The target is the halobacterial output domain-containing protein from Haloarcula, or possibly one domain of it: MSGISPSVVEVHGTDQSIITAVVRAVATAERQPVERLPPLADSINPDALTACIADSNTSGHVAFDYSGYRVVVNTDGTVTVE

The starting binder is an antibody Fv: VH: QVQLQESGPGLVKPSETLSLTCTVSGFSHPRYSIHWVRQAPGKGLEWLGVIFSNESTYYNTPFTSRLTISVDTSKNQFSLKLSSVTAADTAVYYCARPEHDGTVHWGQGTLVTVSS VL: EIVLTQSPDFQSVTPKEKVTITCRASQSVINNLHWYQQKPDQSPKLLIKHADQLESGIPSRFSGSGSGTDFTLTINSLEAEDAATYYCQQRYILPFTFGQGTKLEIK

A model of the two together, with the target as the first chain:
């Protein structure tokens, strides 16, 4: 990955949910514990995001702002924080 | 500073559609969500729903068949429509905007009375 | 849906005393529990975010604590201006929910 700014977290049918991946990626970018981040549900419906990734018959992405960052979640499970 | 202002008719007849506007003014970040909350006289706060920056919506379960939240991006105006109203829908209606740091800006609220 | 139950529903309090209000969630909200103050004919005002973070401009006599399902709002030395209704809100999962409110009066 181009490693100067974006964080990339990939989720592949593991114990780790896409929601957890997003929150951790942004916490890393903020250099803050996850407990200090604003609620994700202020910015996006978490259940809809999870469903999008689980039903990944087509390529695509979901992009949204969270905690002052641009977050992109691809249907392949990749999370980037810009 | 960001300011939110609700507006709309104060009186709505039963069975009609309640229609409100939330206007966002002041210096504003371009991507935010707007939440709607109401409070019947003498009662607690009730969360109604949200429109997210991608224009997707979520409505609280009791309102899924009657509530529409939308945005007119050319005017920075958010709309709430609640169809088939009854006296139980009499309330002060608020819009609220969460910020990136977790703070929340609230409008001043507007009273809507449902009465013949 | 996460139900938030506040205690007490109502409390009459002498100035300068310590006041404690509790909020219990029906399932964990981690730290996504927030406290609001509402005075008559006013919109809610955020006091505490993320269980224990004091909002800018709020007097330091207010504090919050707790995590998971059990949360507390404390006013260490009550002032007359603190007479209001207090609500907890969870912003962890949709739909967002509020507690039923706790009304504080000054004796």
């Amino acid at each position: 990955m181009s490693g100067i700014s974006p964080s990339v977290v990939e989720v592949h049918g593991t114990d780790q949910s896409i929601i957890t991946a997003v929150v951790r990626a942004v916490a890393t970018a903020e250099r803050q514990p996850v407990e200090r981040l604003p609620p994700l549900a202020d910015s996006i419906n978490p259940d809809a995001l999870t469903a999008c990734i689980a039903d990944s018959n087509t390529s695509g992405h979901v992009a949204f702002d969270y905690s002052g960052y641009r977050v992109v979640v691809n249907t392949d499970g990749t999370v980037t924080v810009e | 500073q960001v300011q939110l202002q609700e507006s709309g008719p104060g009186l709505v007849k039963p069975s009609e559609t309640l229609s409100l506007t939330c206007t966002v003014s002041g210096f504003s970040h371009p991507r935010y969500s707007i939440h709607w909350v109401r409070q019947a006289p003498g009662k607690g706060l009730e969360w109604l729903g949200v429109i997210f920056s991608n224009e997707s919506t979520y409505y609280n379960t009791p309102f899924t068949s009657r509530l529409t939240i939308s945005v007119d991006t050319s005017k920075n105006q958010f709309s709430l429509k609640l169809s088939s109203v009854t006296a139980a829908d009499t309330a002060v209606y608020y819009c609220a905007r969460p910020e990136h740091d977790g703070t929340v800006h609230w409008g001043q609220g507007t009273l809507v009375t449902v009465s013949s | 849906e996460i139900v938030l139950t506040q205690s007490p529903d109502f409390q009459s309090v002498t100035p300068k005393e310590k006041v404690t209000i509790t909020c219990r969630a029906s399932q964990s909200v981690i730290n996504n529990l927030h406290w609001y103050q509402q005075k008559p004919d006013q919109s809610p005002k955020l006091l505490i975010k993320h269980a224990d973070q004091l909002e800018s401009g709020i007097p330091s006599r207010f504090s919050g604590s707790g995590s998971g399902t059990d949360f507390t709002l404390t006013i260490n030395s009550l002032e007359a201006e603190d007479a209001a209704t207090y609500y907890c809100q969870q912003r962890y999962i949709l739909p967002f929910t509020f507690g039923q409110g706790t009304k504080l009066e000054i004796k």

Residues are numbered sequentially along each chain, not by an antibody scheme. Binder residues are marked heavy or light, and all others belong to the target. None of these binders has been made or tested, and every structure and binding effect is a prediction.

The site centres on a stretch of helix and loop from E35 to P46, which offers exposed backbone, the proline pair P38 and P39, and the acidic D42. Beside it lie a strand bearing D65 and a loop containing S67 and G68.

In the starting model, light N32, H50 and R91 gather around the prolines, while light F96 rests on A41 and light L94 on N45. D42 forms a salt bridge with light R91, lies against heavy P98 and hydrogen-bonds through its backbone to heavy S33. Heavy F52 covers D42 to N45, heavy R31 pairs with D65, and heavy H100 meets S67 and G68. Each mutant is built on and compared with the reference, meaning the best design so far.

Light I93K likely makes the binder tighter than the starting design. The isoleucine, in CDR-L3, has no stable contact with the target, and the lysine only grazes D47. Elsewhere, heavy S53 gains a hydrogen bond to D65. A positive charge may suit this acidic neighbourhood, although so faint a contact does not fully explain the gain. This mutant becomes the reference.

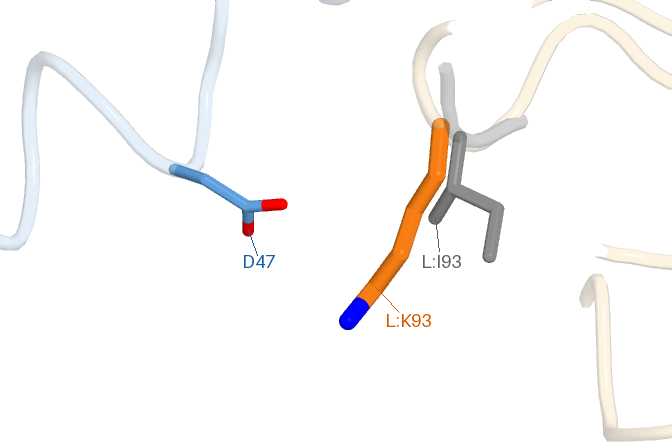
Light I93K is shown near D47, with the old side chain in gray, the new one in orange and the target in blue. In every panel, a dashed line is a polar contact in that particular model; the description keeps to bonds found in a majority of the models.

Adding heavy F52L should make binding much weaker. In the reference, this CDR-H2 phenylalanine lies across D42, S43, I44 and N45, and with leucine the complex cannot be modelled reliably. Leucine is also hydrophobic, so the loss suggests that the breadth and flatness of the ring matter here.

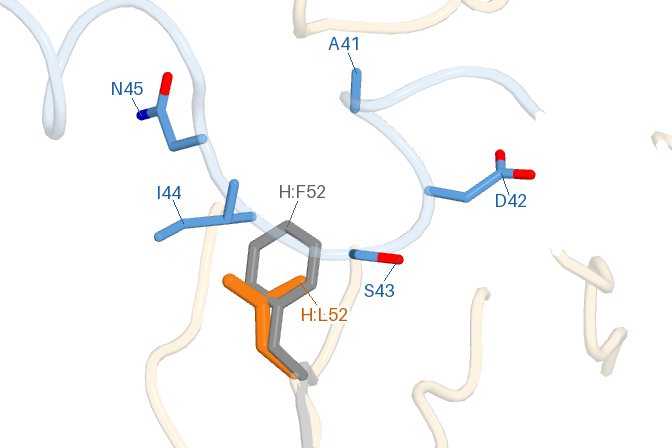
Heavy F52L is laid onto the reference pose beside A41, D42, S43, I44 and N45.

The light H50W mutant is predicted to engage the target less strongly than the reference does. The CDR-L2 histidine hydrogen-bonds to the backbone of L37 and rests on P39. Tryptophan spreads over L37, P38 and P39 but lacks that bond, and the wider nonpolar contact apparently does not make up for it.

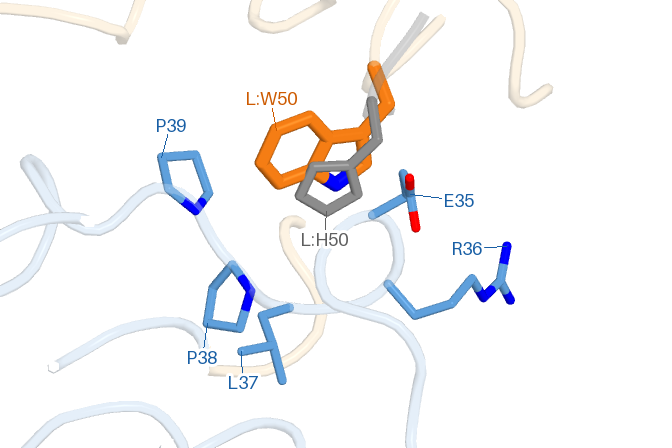
Light H50W is shown with E35, R36, L37, P38 and P39.

If the binder takes on heavy S53Y, its engagement with the target will likely be severely impaired. The serine, in CDR-H2, hydrogen-bonds to D65, whereas the tyrosine mutant has no dependable placement on the target. Tyrosine carries its hydroxyl at the far end of a large ring, which may be too bulky to fit beside the strand.

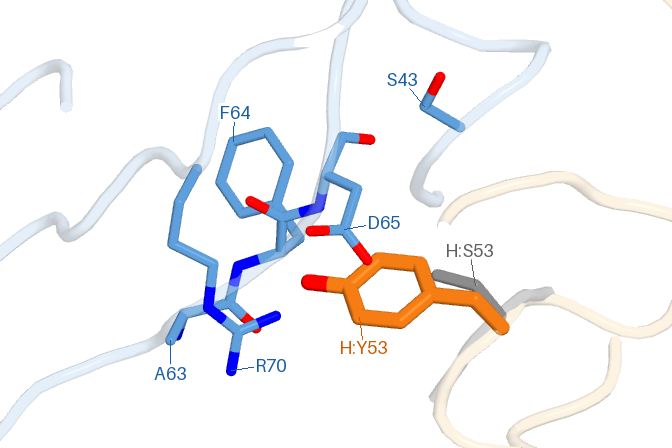
Heavy S53Y is laid onto the reference pose near S43, A63, F64, D65 and R70.

Light H50F likely makes for a far looser binder than the reference. Histidine contacts the L37 backbone and P39, but with phenylalanine no convincing bound arrangement emerges. The new ring has no nitrogen with which to hydrogen-bond, which supports the inference that this position needs its polar link to L37.

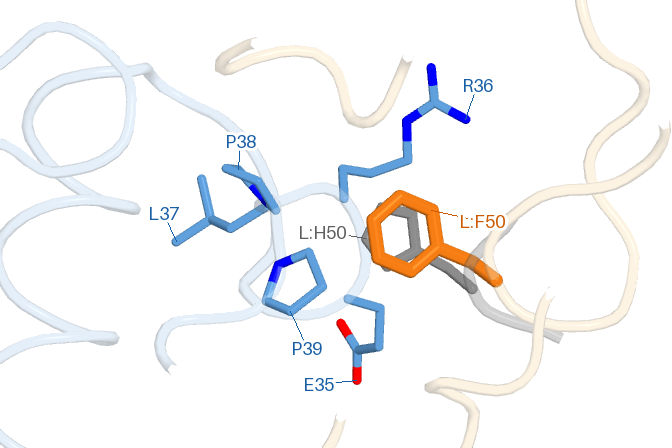
Light H50F is shown against the target segment from E35 to P39.

Adding light F96M should make binding tighter. Both side chains at this CDR-L3 position sit against A41, and the contacts that change lie elsewhere: heavy N54 gains a hydrogen bond to the backbone of A63, and light H50 now reaches P38. The slimmer, flexible methionine may let both chains settle more closely onto the target. The reference now carries light I93K/F96M.

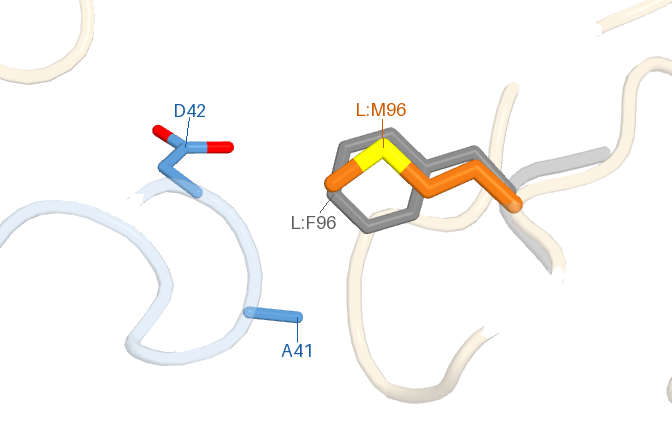
Light F96M is shown beside A41 and D42.

The light M96W mutant is modelled as engaging the target far less strongly than the reference. Tryptophan gives up the methionine's contact with A41 and only brushes D42. A hydrogen bond to the E35 backbone also passes from light Q53 to light N31. Together with the preference for methionine over phenylalanine, this suggests a confined space that poorly accommodates large, rigid rings.

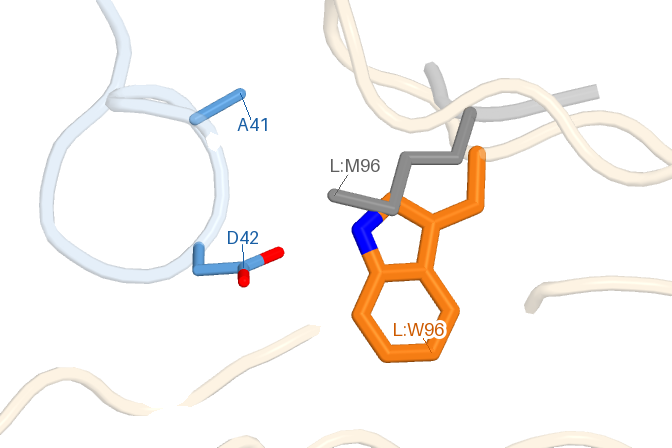
Light M96W is shown with A41 and D42.

If the binder takes on light N32F, its hold on the target will likely weaken. The CDR-L1 asparagine touches P39, and phenylalanine covers both P38 and P39. However, light H50 loses both prolines and its bond to the L37 backbone. The ring seems to displace a useful neighbour, a cost that a new hydrogen bond from heavy H35 to D42 does not offset.

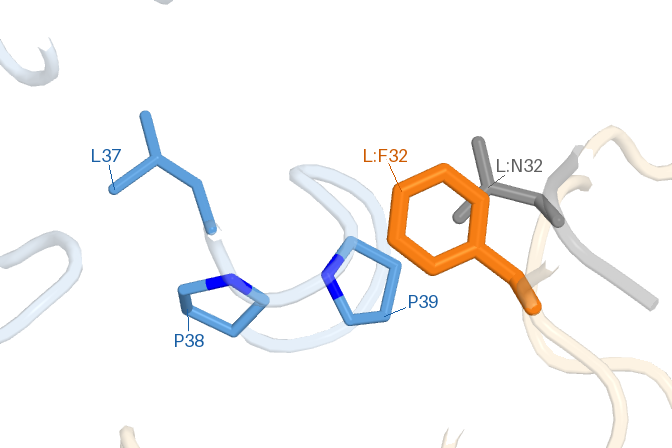
Light N32F is shown next to L37, P38 and P39.

Heavy R31Y likely leaves binding about as tight as in the reference. The CDR-H1 arginine lies against D65 and forms a salt bridge with it, while tyrosine makes no lasting contact. The bonds from heavy S53 to D65 and from heavy N54 to A63 also disappear, but heavy Y32 comes to rest on S43, D65 and Y66. This new packing may balance the lost polar contacts. The edit is not carried forward.

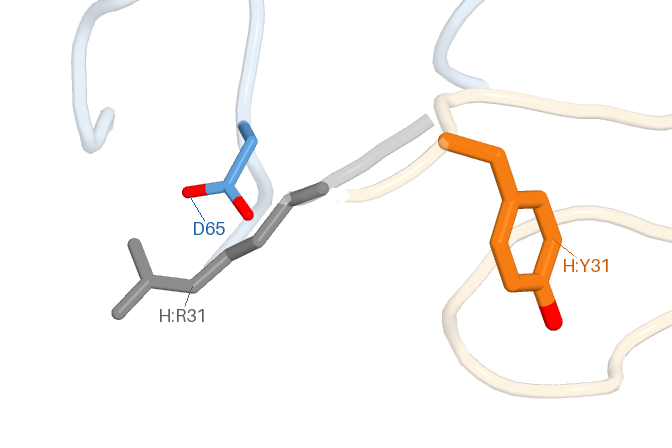
Heavy R31Y is shown with D65.

Adding light N32Y should make binding weaker. Tyrosine contacts P39 as the asparagine does, but light H50 loses its own contact with that proline. Both aromatic edits at light 32 thus disturb the same histidine, suggesting that a small side chain is better at sharing this surface.

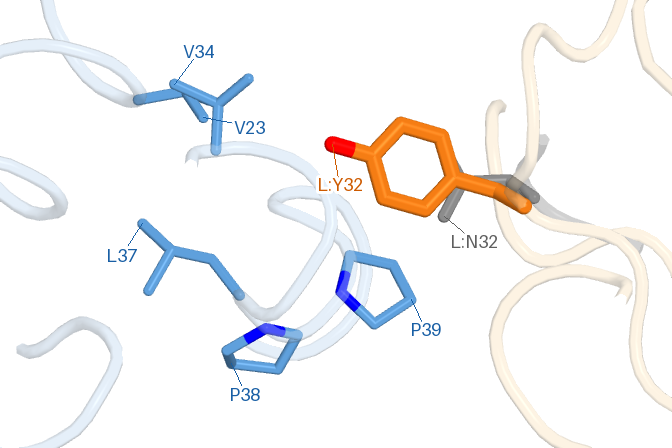
Light N32Y is shown among V23, V34, L37, P38 and P39.

The heavy S33T mutant is expected to engage the target much less strongly than the reference. Threonine keeps this CDR-H1 position's hydrogen bond to the D42 backbone, while light M96 picks up a contact with D42 and heavy N54 loses its bond to A63. The extra methyl group may shift the fit in a crowded spot, though the contact changes are modest for so large a loss.

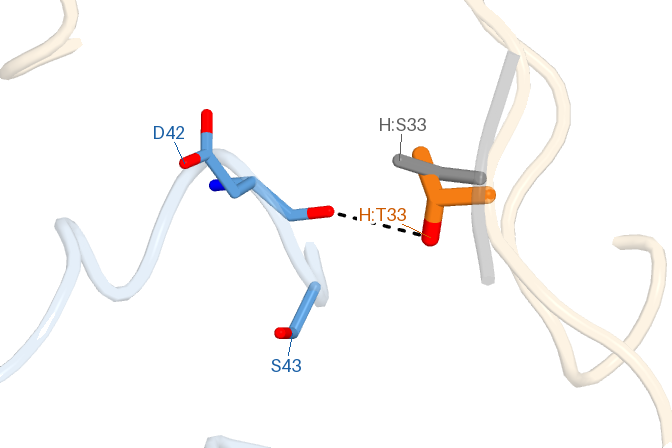
Heavy S33T is shown beside D42 and S43.

If the binder takes on light N31M, its engagement will likely be impaired. In the current reference this CDR-L1 asparagine only skims E35, and methionine makes fuller contact with it. Light D52 gains a salt bridge to R36, and heavy H35 a hydrogen bond to D42. Against that, heavy S53 and N54 lose their bonds to D65 and A63, and light H50 leaves P39. Closer contact near E35 may come at the expense of the rest of the site.

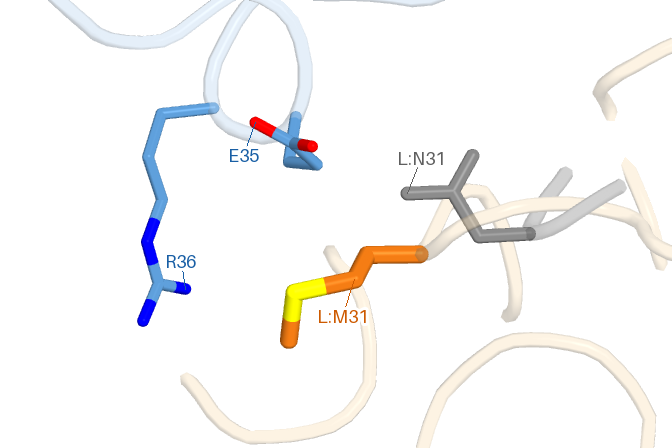
Light N31M is shown with E35 and R36.

Light Y92F likely makes binding neither appreciably tighter nor looser. Either ring at this CDR-L3 position has only glancing contact with A41 and P46, and the other contacts stay as they are. The hydroxyl appears to contribute little, and the reference keeps its tyrosine.

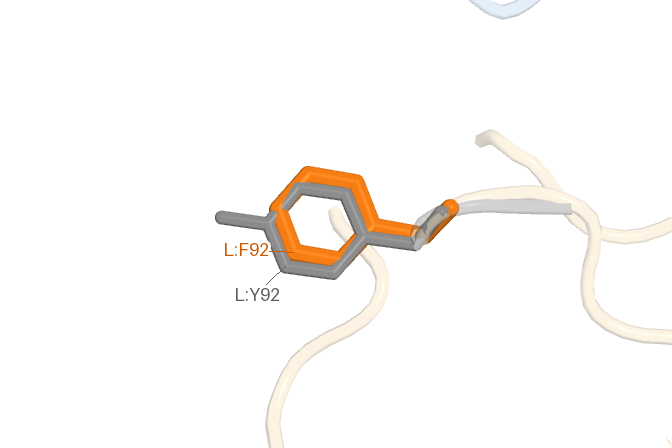
Light Y92F is shown with no target residue close enough to be drawn.

Adding light L94T should make binding far weaker. The CDR-L3 leucine packs against N45, and threonine replaces that packing with a hydrogen bond to the same residue. Heavy H100 also gains a bond to the G68 backbone, and light M96 a contact with D42. Although N45 is polar, leucine's larger nonpolar surface seems to serve better, perhaps because a hydrogen bond near the surface must compete with water.

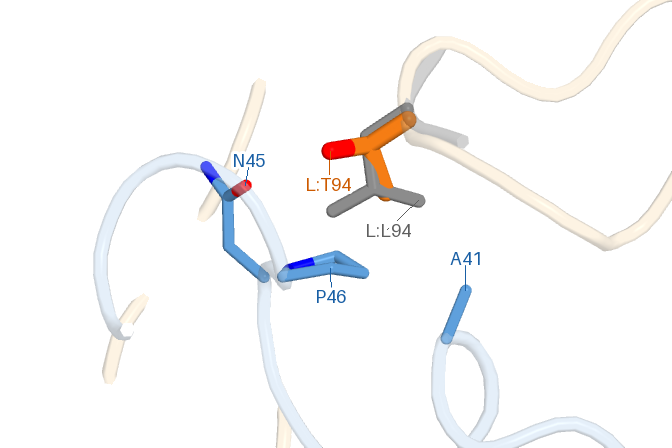
Light L94T is shown near A41, N45 and P46.

The light H50F mutant, this time built on a reference that includes light M96, is again predicted to engage the target far less strongly. Here the complex can be modelled: phenylalanine retains the packing on P38 and P39 but loses the hydrogen bond to L37, and light M96 adds a contact with D42. With both prolines still covered, the missing backbone bond is the most plausible cause.

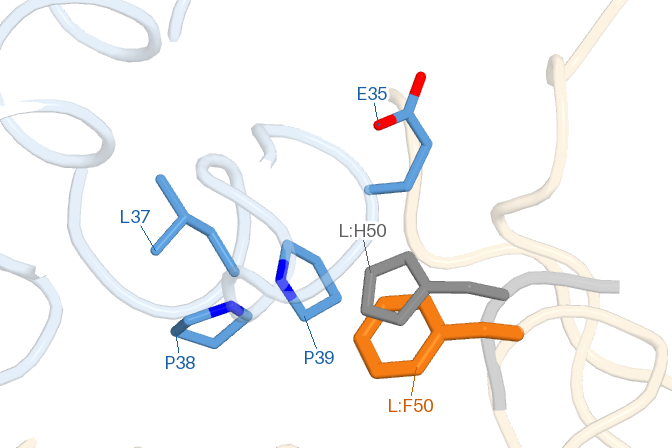
Light H50F is shown with E35, L37, P38 and P39.

If the binder takes on heavy P98H, its engagement will likely be greatly reduced. The CDR-H3 proline sits against D42, and the histidine mutant yields no trustworthy model of the complex. Histidine is larger and does not restrain the backbone as proline does, so either crowding at D42 or a change in loop shape could be responsible.

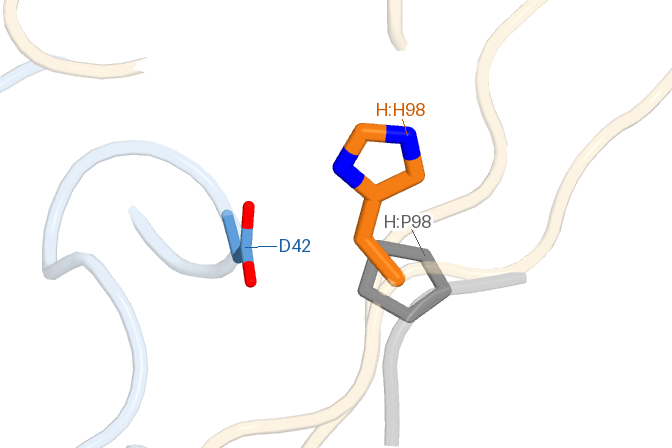
Heavy P98H is laid onto the reference pose next to D42.

Light M96R likely makes a much looser binder. Methionine lies on A41, whereas the arginine mutant cannot be placed on the target with confidence. The nearby D42 is acidic, but it already pairs with light R91. Another positive charge is probably costly to bury against an alanine, in a space that appears to prefer a nonpolar side chain of moderate size.

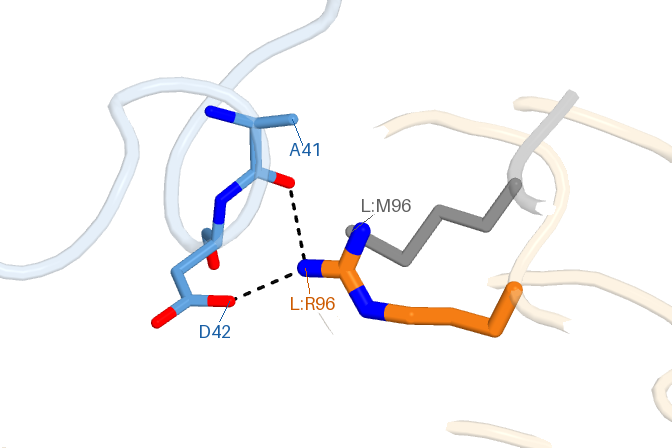
Light M96R is shown beside A41 and D42.

Adding light N31Y should make binding weaker. Tyrosine turns the asparagine's marginal contact with E35 into firm packing, and heavy H100 gains a hydrogen bond to the G68 backbone. As with methionine at this position, heavy S53 and N54 lose their bonds to D65 and A63. The shared pattern suggests that bulk at light 31 tips the heavy chain away from the strand.

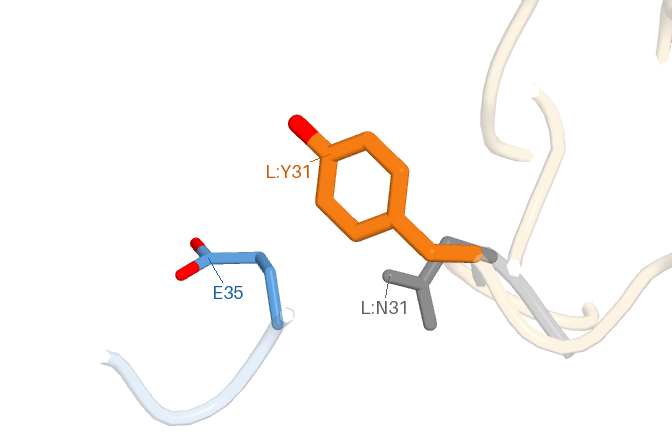
Light N31Y is shown with E35.

The best design of the series carries light I93K/F96M and is predicted to bind far better than the starting design, with moderate confidence in its modelled interface. Its sequence is: VH: QVQLQESGPGLVKPSETLSLTCTVSGFSHPRYSIHWVRQAPGKGLEWLGVIFSNESTYYNTPFTSRLTISVDTSKNQFSLKLSSVTAADTAVYYCARPEHDGTVHWGQGTLVTVSS VL: EIVLTQSPDFQSVTPKEKVTITCRASQSVINNLHWYQQKPDQSPKLLIKHADQLESGIPSRFSGSGSGTDFTLTINSLEAEDAATYYCQQRYKLPMTFGQGTKLEIK

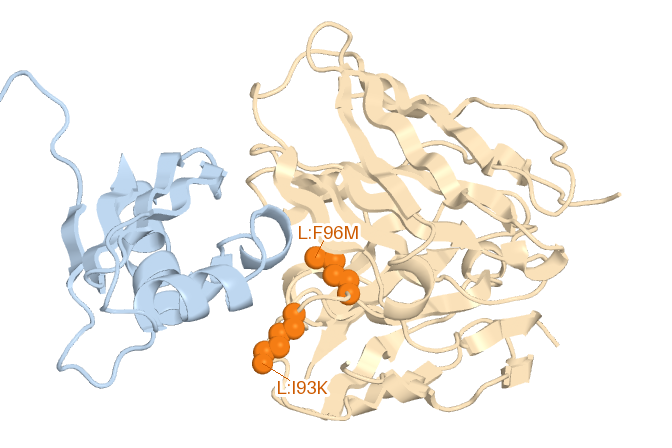
The whole final complex is shown with the target in pale blue, the binder in pale orange and the side chains from light I93K/F96M as orange spheres.

The predictions favor a binder that fits closely around D42 and its neighbours. That means a positive partner at light R91, a small hydroxyl side chain at heavy S33, a compact proline at heavy P98, an aromatic face at heavy F52 and nonpolar packing on N45 from light L94. Against A41, light 96 does best with flexible, uncharged methionine. At P38 and P39, they favor histidine at light 50, which both packs and hydrogen-bonds to the L37 backbone, with a small neighbour at light 32. Serine suits heavy 53 beside D65, and lysine is preferred to isoleucine at light 93 near D47. Heavy 31 tolerates tyrosine and light 92 tolerates phenylalanine, without a clear gain from either.

The predictions disfavor added bulk at heavy 33, 53 and 98 or at light 31 and 32, as well as tryptophan or arginine at light 96. They also weigh against giving up the ring at heavy 52, the nonpolar packing at light 94 or the backbone bond at light 50. On this target, extra contact at one position is not expected to help when it dislodges light H50 from the prolines.